# Antibody substitutions against a cyanobacterial Rho-binding antiterminator

The target was a Rho-binding antiterminator from Cyanobacteriota, and the binder an antibody Fv.

Target sequence: MDDYYLVDCGFHDQLEALATLRQICQISYRTVTGEVVEVQDQIVDVYAANHADFLKLKNGTEIRLDRLISVNGNPTRLAS

Starting design: VH: EVQLQQSGTVLARPGASVKMSCEASGYTFTDHWMHWVKQRPGQGLEWIGAILLEDGKTSYIQKFKGKAKLTAVTSTTSVYMELSSLTNEDSAVYYCTLEMPQGYLPYWGQGTLVTVSA VL: EIVLTQSPVTLSVTPGDSVSLSCRASRDIKVLFHWFQQTSHESPRLLIKYMKLLASGIPSRFSGSGSGTDFTLSINSVETEDFGMYFCQQDLTRPWTFGGGTKLEIK

This is the structural model for those sequences.
Amino acid sequence: MDDYYLVDCGFHDQLEALATLRQICQISYRTVTGEVVEVQDQIVDVYAANHADFLKLKNGTEIRLDRLISVNGNPTRLAS
Amino acid sequence: EVQLQQSGTVLARPGASVKMSCEASGYTFTDHWMHWVKQRPGQGLEWIGAILLEDGKTSYIQKFKGKAKLTAVTSTTSVYMELSSLTNEDSAVYYCTLEMPQGYLPYWGQGTLVTVSA
Amino acid sequence: EIVLTQSPVTLSVTPGDSVSLSCRASRDIKVLFHWFQQTSHESPRLLIKYMKLLASGIPSRFSGSGSGTDFTLSINSVETEDFGMYFCQQDLTRPWTFGGGTKLEIK
């Protein structure tokens, strides 16, 4: 069983808007190995799977939303 | 709510070893790192290293390689730290703290006091 | 290894005063920067995550700001429970590092 922390609703809506607009975003996230990764790419999908939410980048990278650090310099929030 | 319960105070002689524990209760996060932090009396916080609960992968600051050994028991969500070849410099409070998936450290154990004296 | 330098070492104030604590990083650490409070004989308590986001349960009199290498914790109208130690921390790269601390004490 995976423990997944929901992200704030407003932040989730922001991700969906960015995907709809096909904007290139500066995205920072933390890998399971503890590394911080930065990438500039388009969000092409925001979806739910396996009791968690994900985003998919144009380059094929999939990121679980509770591992996001920031998008376009704005830190992410988990739902309270 | 996640809670981290650490083992009790240790009184040890120079040259001995100590093994302390940190047990998580509430939710269990196997894809998360458990970190260990040292605090000498009246001093600041020093990162020792971390262990990934999923597979036992470890990371240490160079100073603690060979000094500290982290192990994990995933079936009970317990993490252990063994300190070897104790000296007075090892007298400190040692905290375990659980990393959230994106980073940052909201959950801390109560600390284990280690006192090393002749 | 990223060095965090806190100033001042000690800050003496009267309850009701507003104060700022500084932390400087030896390199750009972006938003991967956090503040902790530690009162006597207790574990560190997360105050601010990612430079400016309040942690759960932290009163709004606390706030954080910064610019990648220079970070500030502000306390608007210090309360008696605020006296204690404050530490900054970075988690951009391992080894993770903490500042040396600022003691907030009653004047």

H: and L: mark heavy- and light-chain residues, numbered sequentially along each chain; unprefixed residues belong to the target. All structures and outcomes here were computed, and none was tested experimentally.

The site spanned the N-terminal loop, strand residues R30, V36, E38, R64 and I69, helical D66 and R67, and loops around V32 and P75. Initially, H:D31 formed salt bridges with R64 and R67, while H:E99 and L:D91 paired with R30. Each variant was made from the best design so far, the incumbent, and compared with it.

## H:Y27R and H:F29A

This pair was predicted to be harmless but no help, so the start remained the incumbent. In CDR-H1, arginine kept the tyrosine's packing on D3 and added hydrogen bonds with Y4 and Y5. Alanine lay against D2 and D3, giving up the phenylalanine's contact with Y5. Gains and losses may have cancelled.

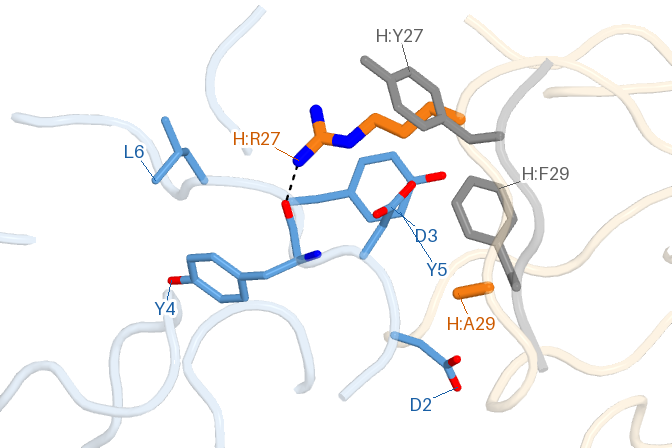
H:Y27R and H:F29A beside target residues D2 to L6, with old side chains gray, new ones orange and the target blue. Here and below, any dashes link polar atoms that lie close in one sampled model; a bond that most other predictions lack is treated as absent in the text.

## H:T28H and H:Q102D

The ranking held level, and neither substitution was kept. H:H28 made a backbone hydrogen bond to D3, which threonine had only grazed. In CDR-H3, aspartate retained the glutamine's backbone bonds with R30 and D66 but lost those to L68 and T76, suggesting that these were dispensable or compensated for.

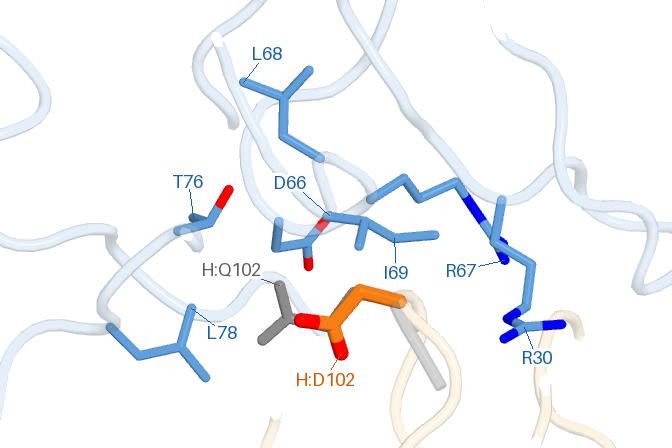
H:Q102D with R30, D66, R67, L68 and T76.

## H:E99Q and H:P101E

This variant ranked about the same and was set aside. Neutralizing H:E99 removed its salt bridge with R30. Glutamate at H:101 gained one with R64, but lost the proline's packing on Y5 and approached the similarly charged D66, plausibly an even trade.

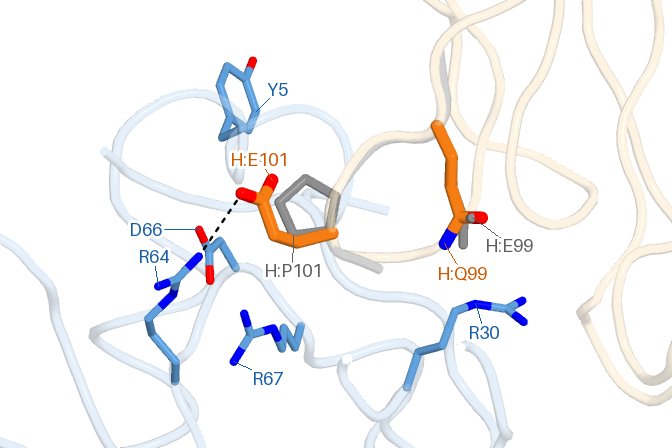
H:P101E and H:E99Q with Y5, R30, R64, D66 and R67.

## H:T28I and H:M100K

Together these were predicted to be helpful, giving a new incumbent. Isoleucine brushed D3 as threonine had, and lysine packed on Y5 like methionine, while H:E99 lost its salt bridge. Lysine's long hydrocarbon stem can lie against an aromatic ring, but the contacts did not explain the gain.

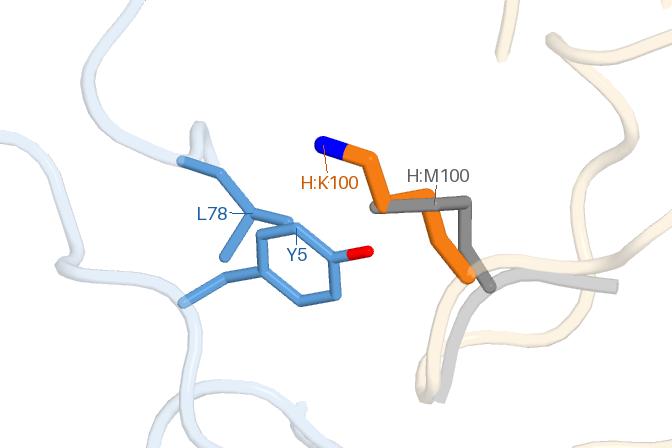
H:M100K with Y5 and L78.

## H:D31I and H:Q102Y

The variant ranked far worse and was discarded. No reliable binding arrangement emerged. Isoleucine could not replace the aspartate's salt bridges with R64 and R67, and tyrosine may have been too bulky where glutamine had fitted among R67, L68 and L78. Either could have been responsible.

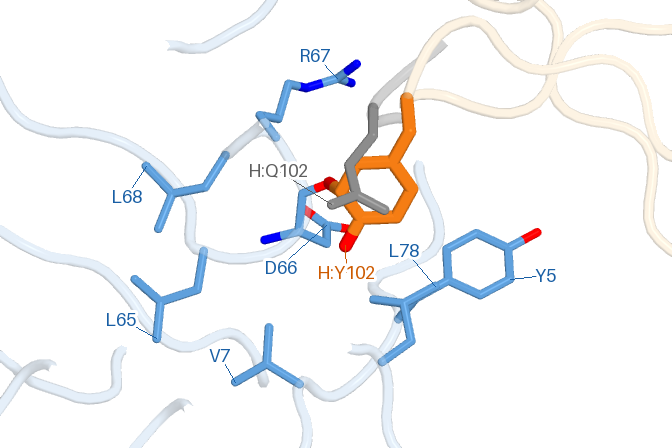
H:Q102Y with D66, R67, L68 and L78.

## H:L52H and L:W96Y

This pair ranked better and was carried forward. In CDR-L3, tyrosine hydrogen-bonded to R30, which tryptophan had scarcely reached; its hydroxyl can accept a bond from arginine. In CDR-H2, histidine loosened the leucine's packing on V32. Elsewhere, H:F29 gained contact with Y4 and H:H32 bonded to Y5. The R30 bond was a plausible contributor, though it was not isolated.

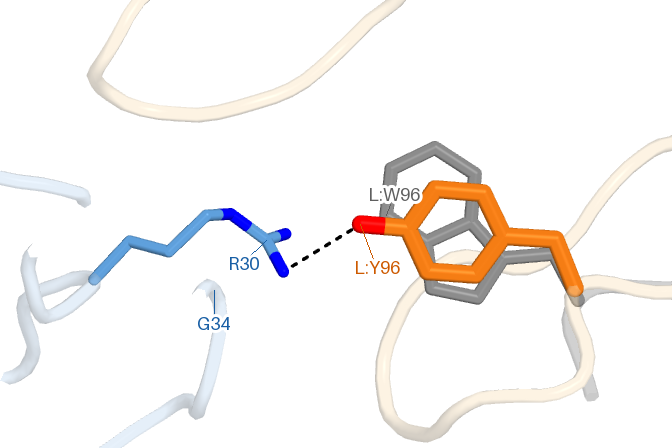
L:W96Y with R30 and G34.

## H:Y104N and L:K30T

These substitutions were predicted to be harmful and were dropped. Asparagine lost the tyrosine's faint contact with L78. In CDR-L1, short, neutral threonine gave up the lysine's packing and salt bridge with E38, probably the greater loss.

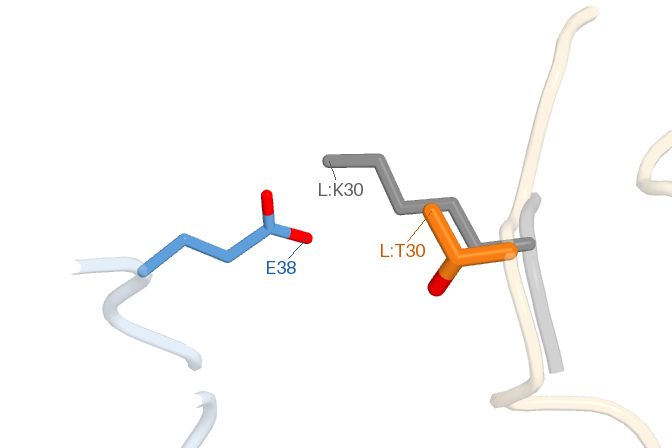
L:K30T with E38.

## H:G103S and L:R94G

The ranking fell sharply, leaving the incumbent unchanged. The complex could not be modelled with confidence, although H:G103 had only skimmed R30, and L:R94 had only skimmed T33 and G34. Such light contacts did not explain the drop; removing or introducing glycine may have altered the CDR3 loop shapes.

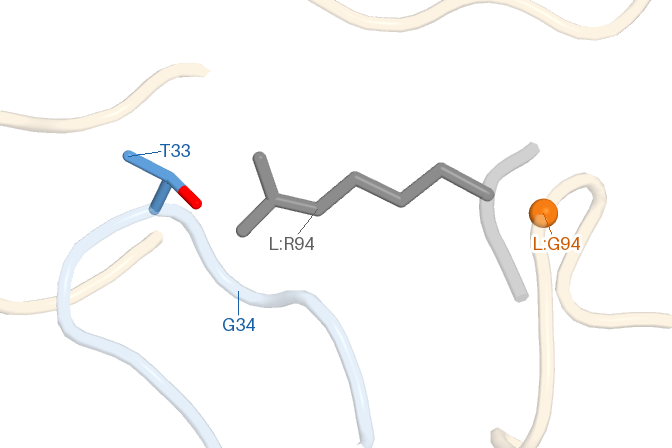
L:R94G with T33 and G34.

## H:P106E and L:Y50F

This variant ranked better and became the incumbent. Neither residue at H:106 made lasting contact with the target. In CDR-L2, phenylalanine packed on P75 as well as I69, so shedding the hydroxyl may have suited this nonpolar patch. The backbone of L:L54 gained a hydrogen bond to R77 and H:Q102 bonded to T76, although L:K49 now sat near the like charge of R77.

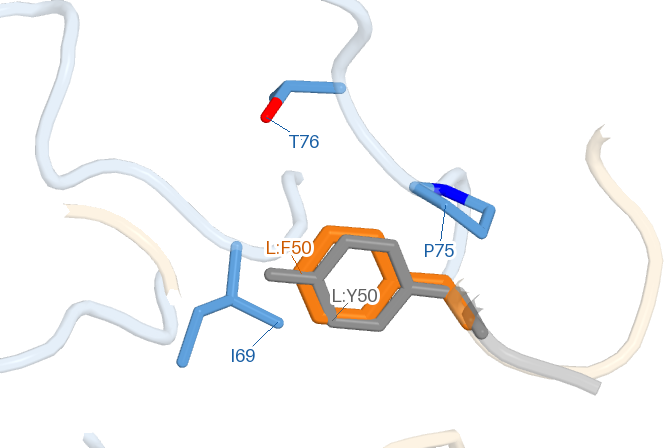
L:Y50F with I69, P75 and T76.

## L:F50Y and L:Y96W

Reverting both positions was predicted to be very harmful, and the incumbent stayed. Tryptophan lost the hydrogen bond to R30. Tyrosine at L:50 still packed on I69 and P75, but the bond between L:L54 and R77 disappeared. The result suggested that these polar contacts mattered, without separating their effects.

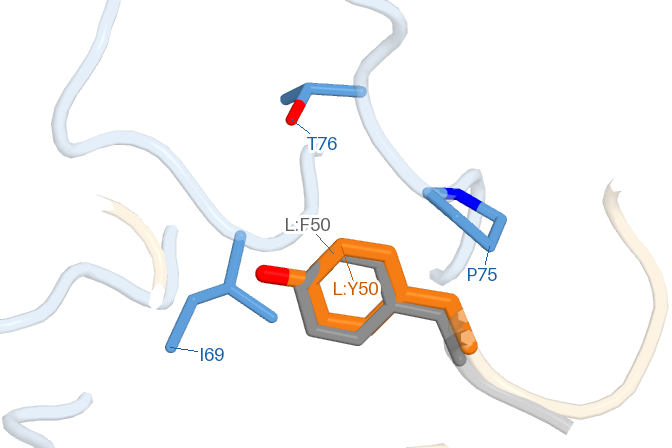
L:F50Y with I69, P75 and T76.

## H:I28L and L:V31I

These conservative substitutions left the ranking essentially unchanged and were not adopted. Leucine grazed Y5, where isoleucine had no persistent contact. L:I31 added I69 to the valine's packing on P75, but the extra nonpolar contact brought no evident benefit.

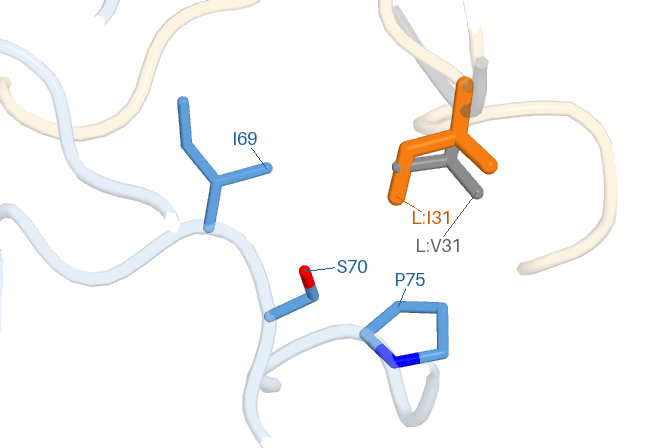
L:V31I with I69, S70 and P75.

## H:I28R and H:K100R

The double arginine variant ranked worse and was rejected. H:R28 only brushed M1 to D3, forming no salt bridge, while H:R100 packed on Y5 as lysine had. H:F29 lost Y4 and Y5, and H:Q102 lost T76. The larger side chains may have shifted their loops, outweighing new contacts between H:P101 and R67.

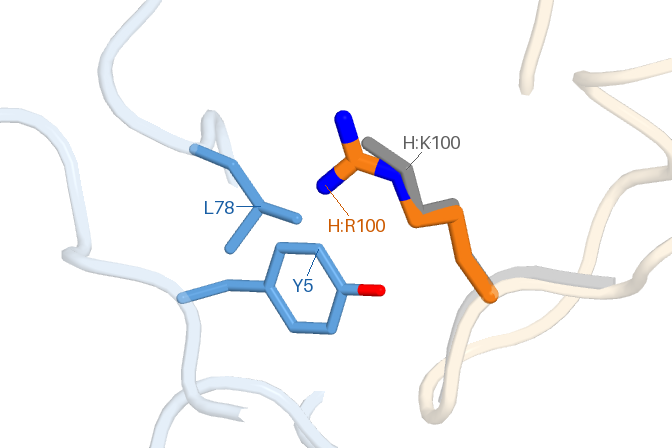
H:K100R with Y5 and L78.

## L:F50Y and L:L92Y

This combination was predicted to be harmful, so the incumbent stood. Tyrosine at L:92 largely lost the leucine's packing on V36, and the H:E99 salt bridge with R30, which the incumbent had regained, broke. L:Y50 kept its packing but again coincided with loss of the L:L54 bond to R77, hinting that phenylalanine positioned this loop better.

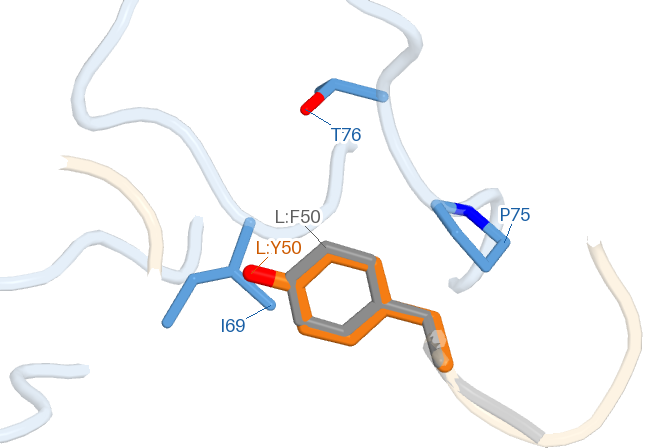
L:F50Y with I69, P75 and T76.

## H:W33N and L:V31W

The pair ranked far worse and was not retained. Asparagine preserved the tryptophan's hydrogen bond to the V32 backbone but not its packing on T33. L:W31 rested on I69 and S70 instead of P75. Neighboring contacts with Y5, R30 and T76 also vanished, suggesting that the size changes disturbed the wider fit.

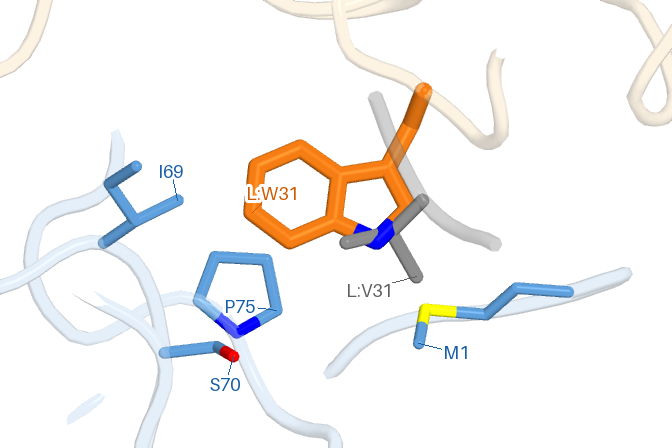
L:V31W with I69, S70 and P75.

## H:Y27D and L:D91L

These were predicted to be strongly harmful and were discarded. The variant yielded no dependable complex. H:Y27 had packed on M1, while L:D91 had held R30 through a salt bridge and a backbone hydrogen bond. Leucine could not balance that arginine's charge, a likely but unisolated cause.

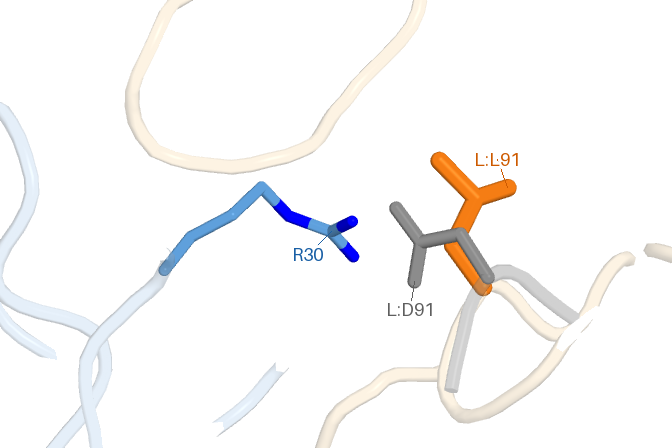
L:D91L with R30.

## The resulting design

The best design carried H:T28I, H:L52H, H:M100K, H:P106E, L:Y50F and L:W96Y. It ranked far better than the start, with a confidently predicted interface.

Final design: VH: EVQLQQSGTVLARPGASVKMSCEASGYIFTDHWMHWVKQRPGQGLEWIGAIHLEDGKTSYIQKFKGKAKLTAVTSTTSVYMELSSLTNEDSAVYYCTLEKPQGYLEYWGQGTLVTVSA VL: EIVLTQSPVTLSVTPGDSVSLSCRASRDIKVLFHWFQQTSHESPRLLIKFMKLLASGIPSRFSGSGSGTDFTLSINSVETEDFGMYFCQQDLTRPYTFGGGTKLEIK

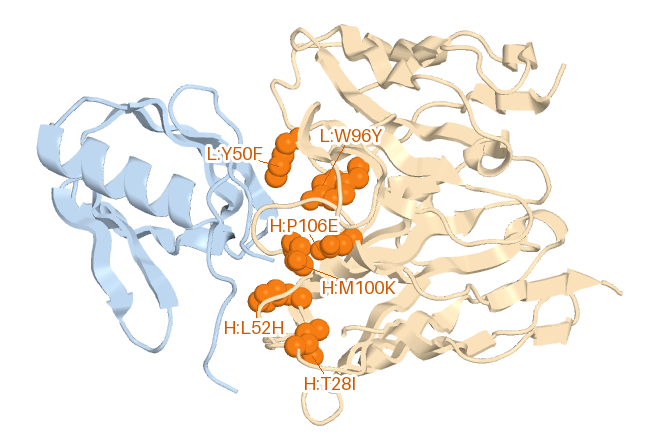
The final complex, with the target pale blue, the binder pale orange and side chains that differ from the start as orange spheres.

## What this target wants

Because substitutions came in pairs, individual preferences remain inferences. The predictions favored complementary charges: H:D31 facing R64 and R67, L:K30 facing E38, and L:D91 facing R30 with support from the hydroxyl of L:Y96. The H:E99 salt bridge appeared less essential.

They also favored closely fitted nonpolar groups: phenylalanine at L:50 against I69 and P75, valine or isoleucine at L:31, leucine at L:92 against V36, and tryptophan at H:33 against T33. H:F29, H:H32, H:K100 and H:P101 surrounded Y5, while a modest polar residue at H:102 allowed backbone bonding with R30 and D66.

The predictions argued against hydrophobic replacements for H:D31 or L:D91, large aromatics at H:102, L:31 or L:92, and paired arginines at H:28 and H:100. They also favored leaving H:G103 and L:R94 alone, despite how little either touched the target.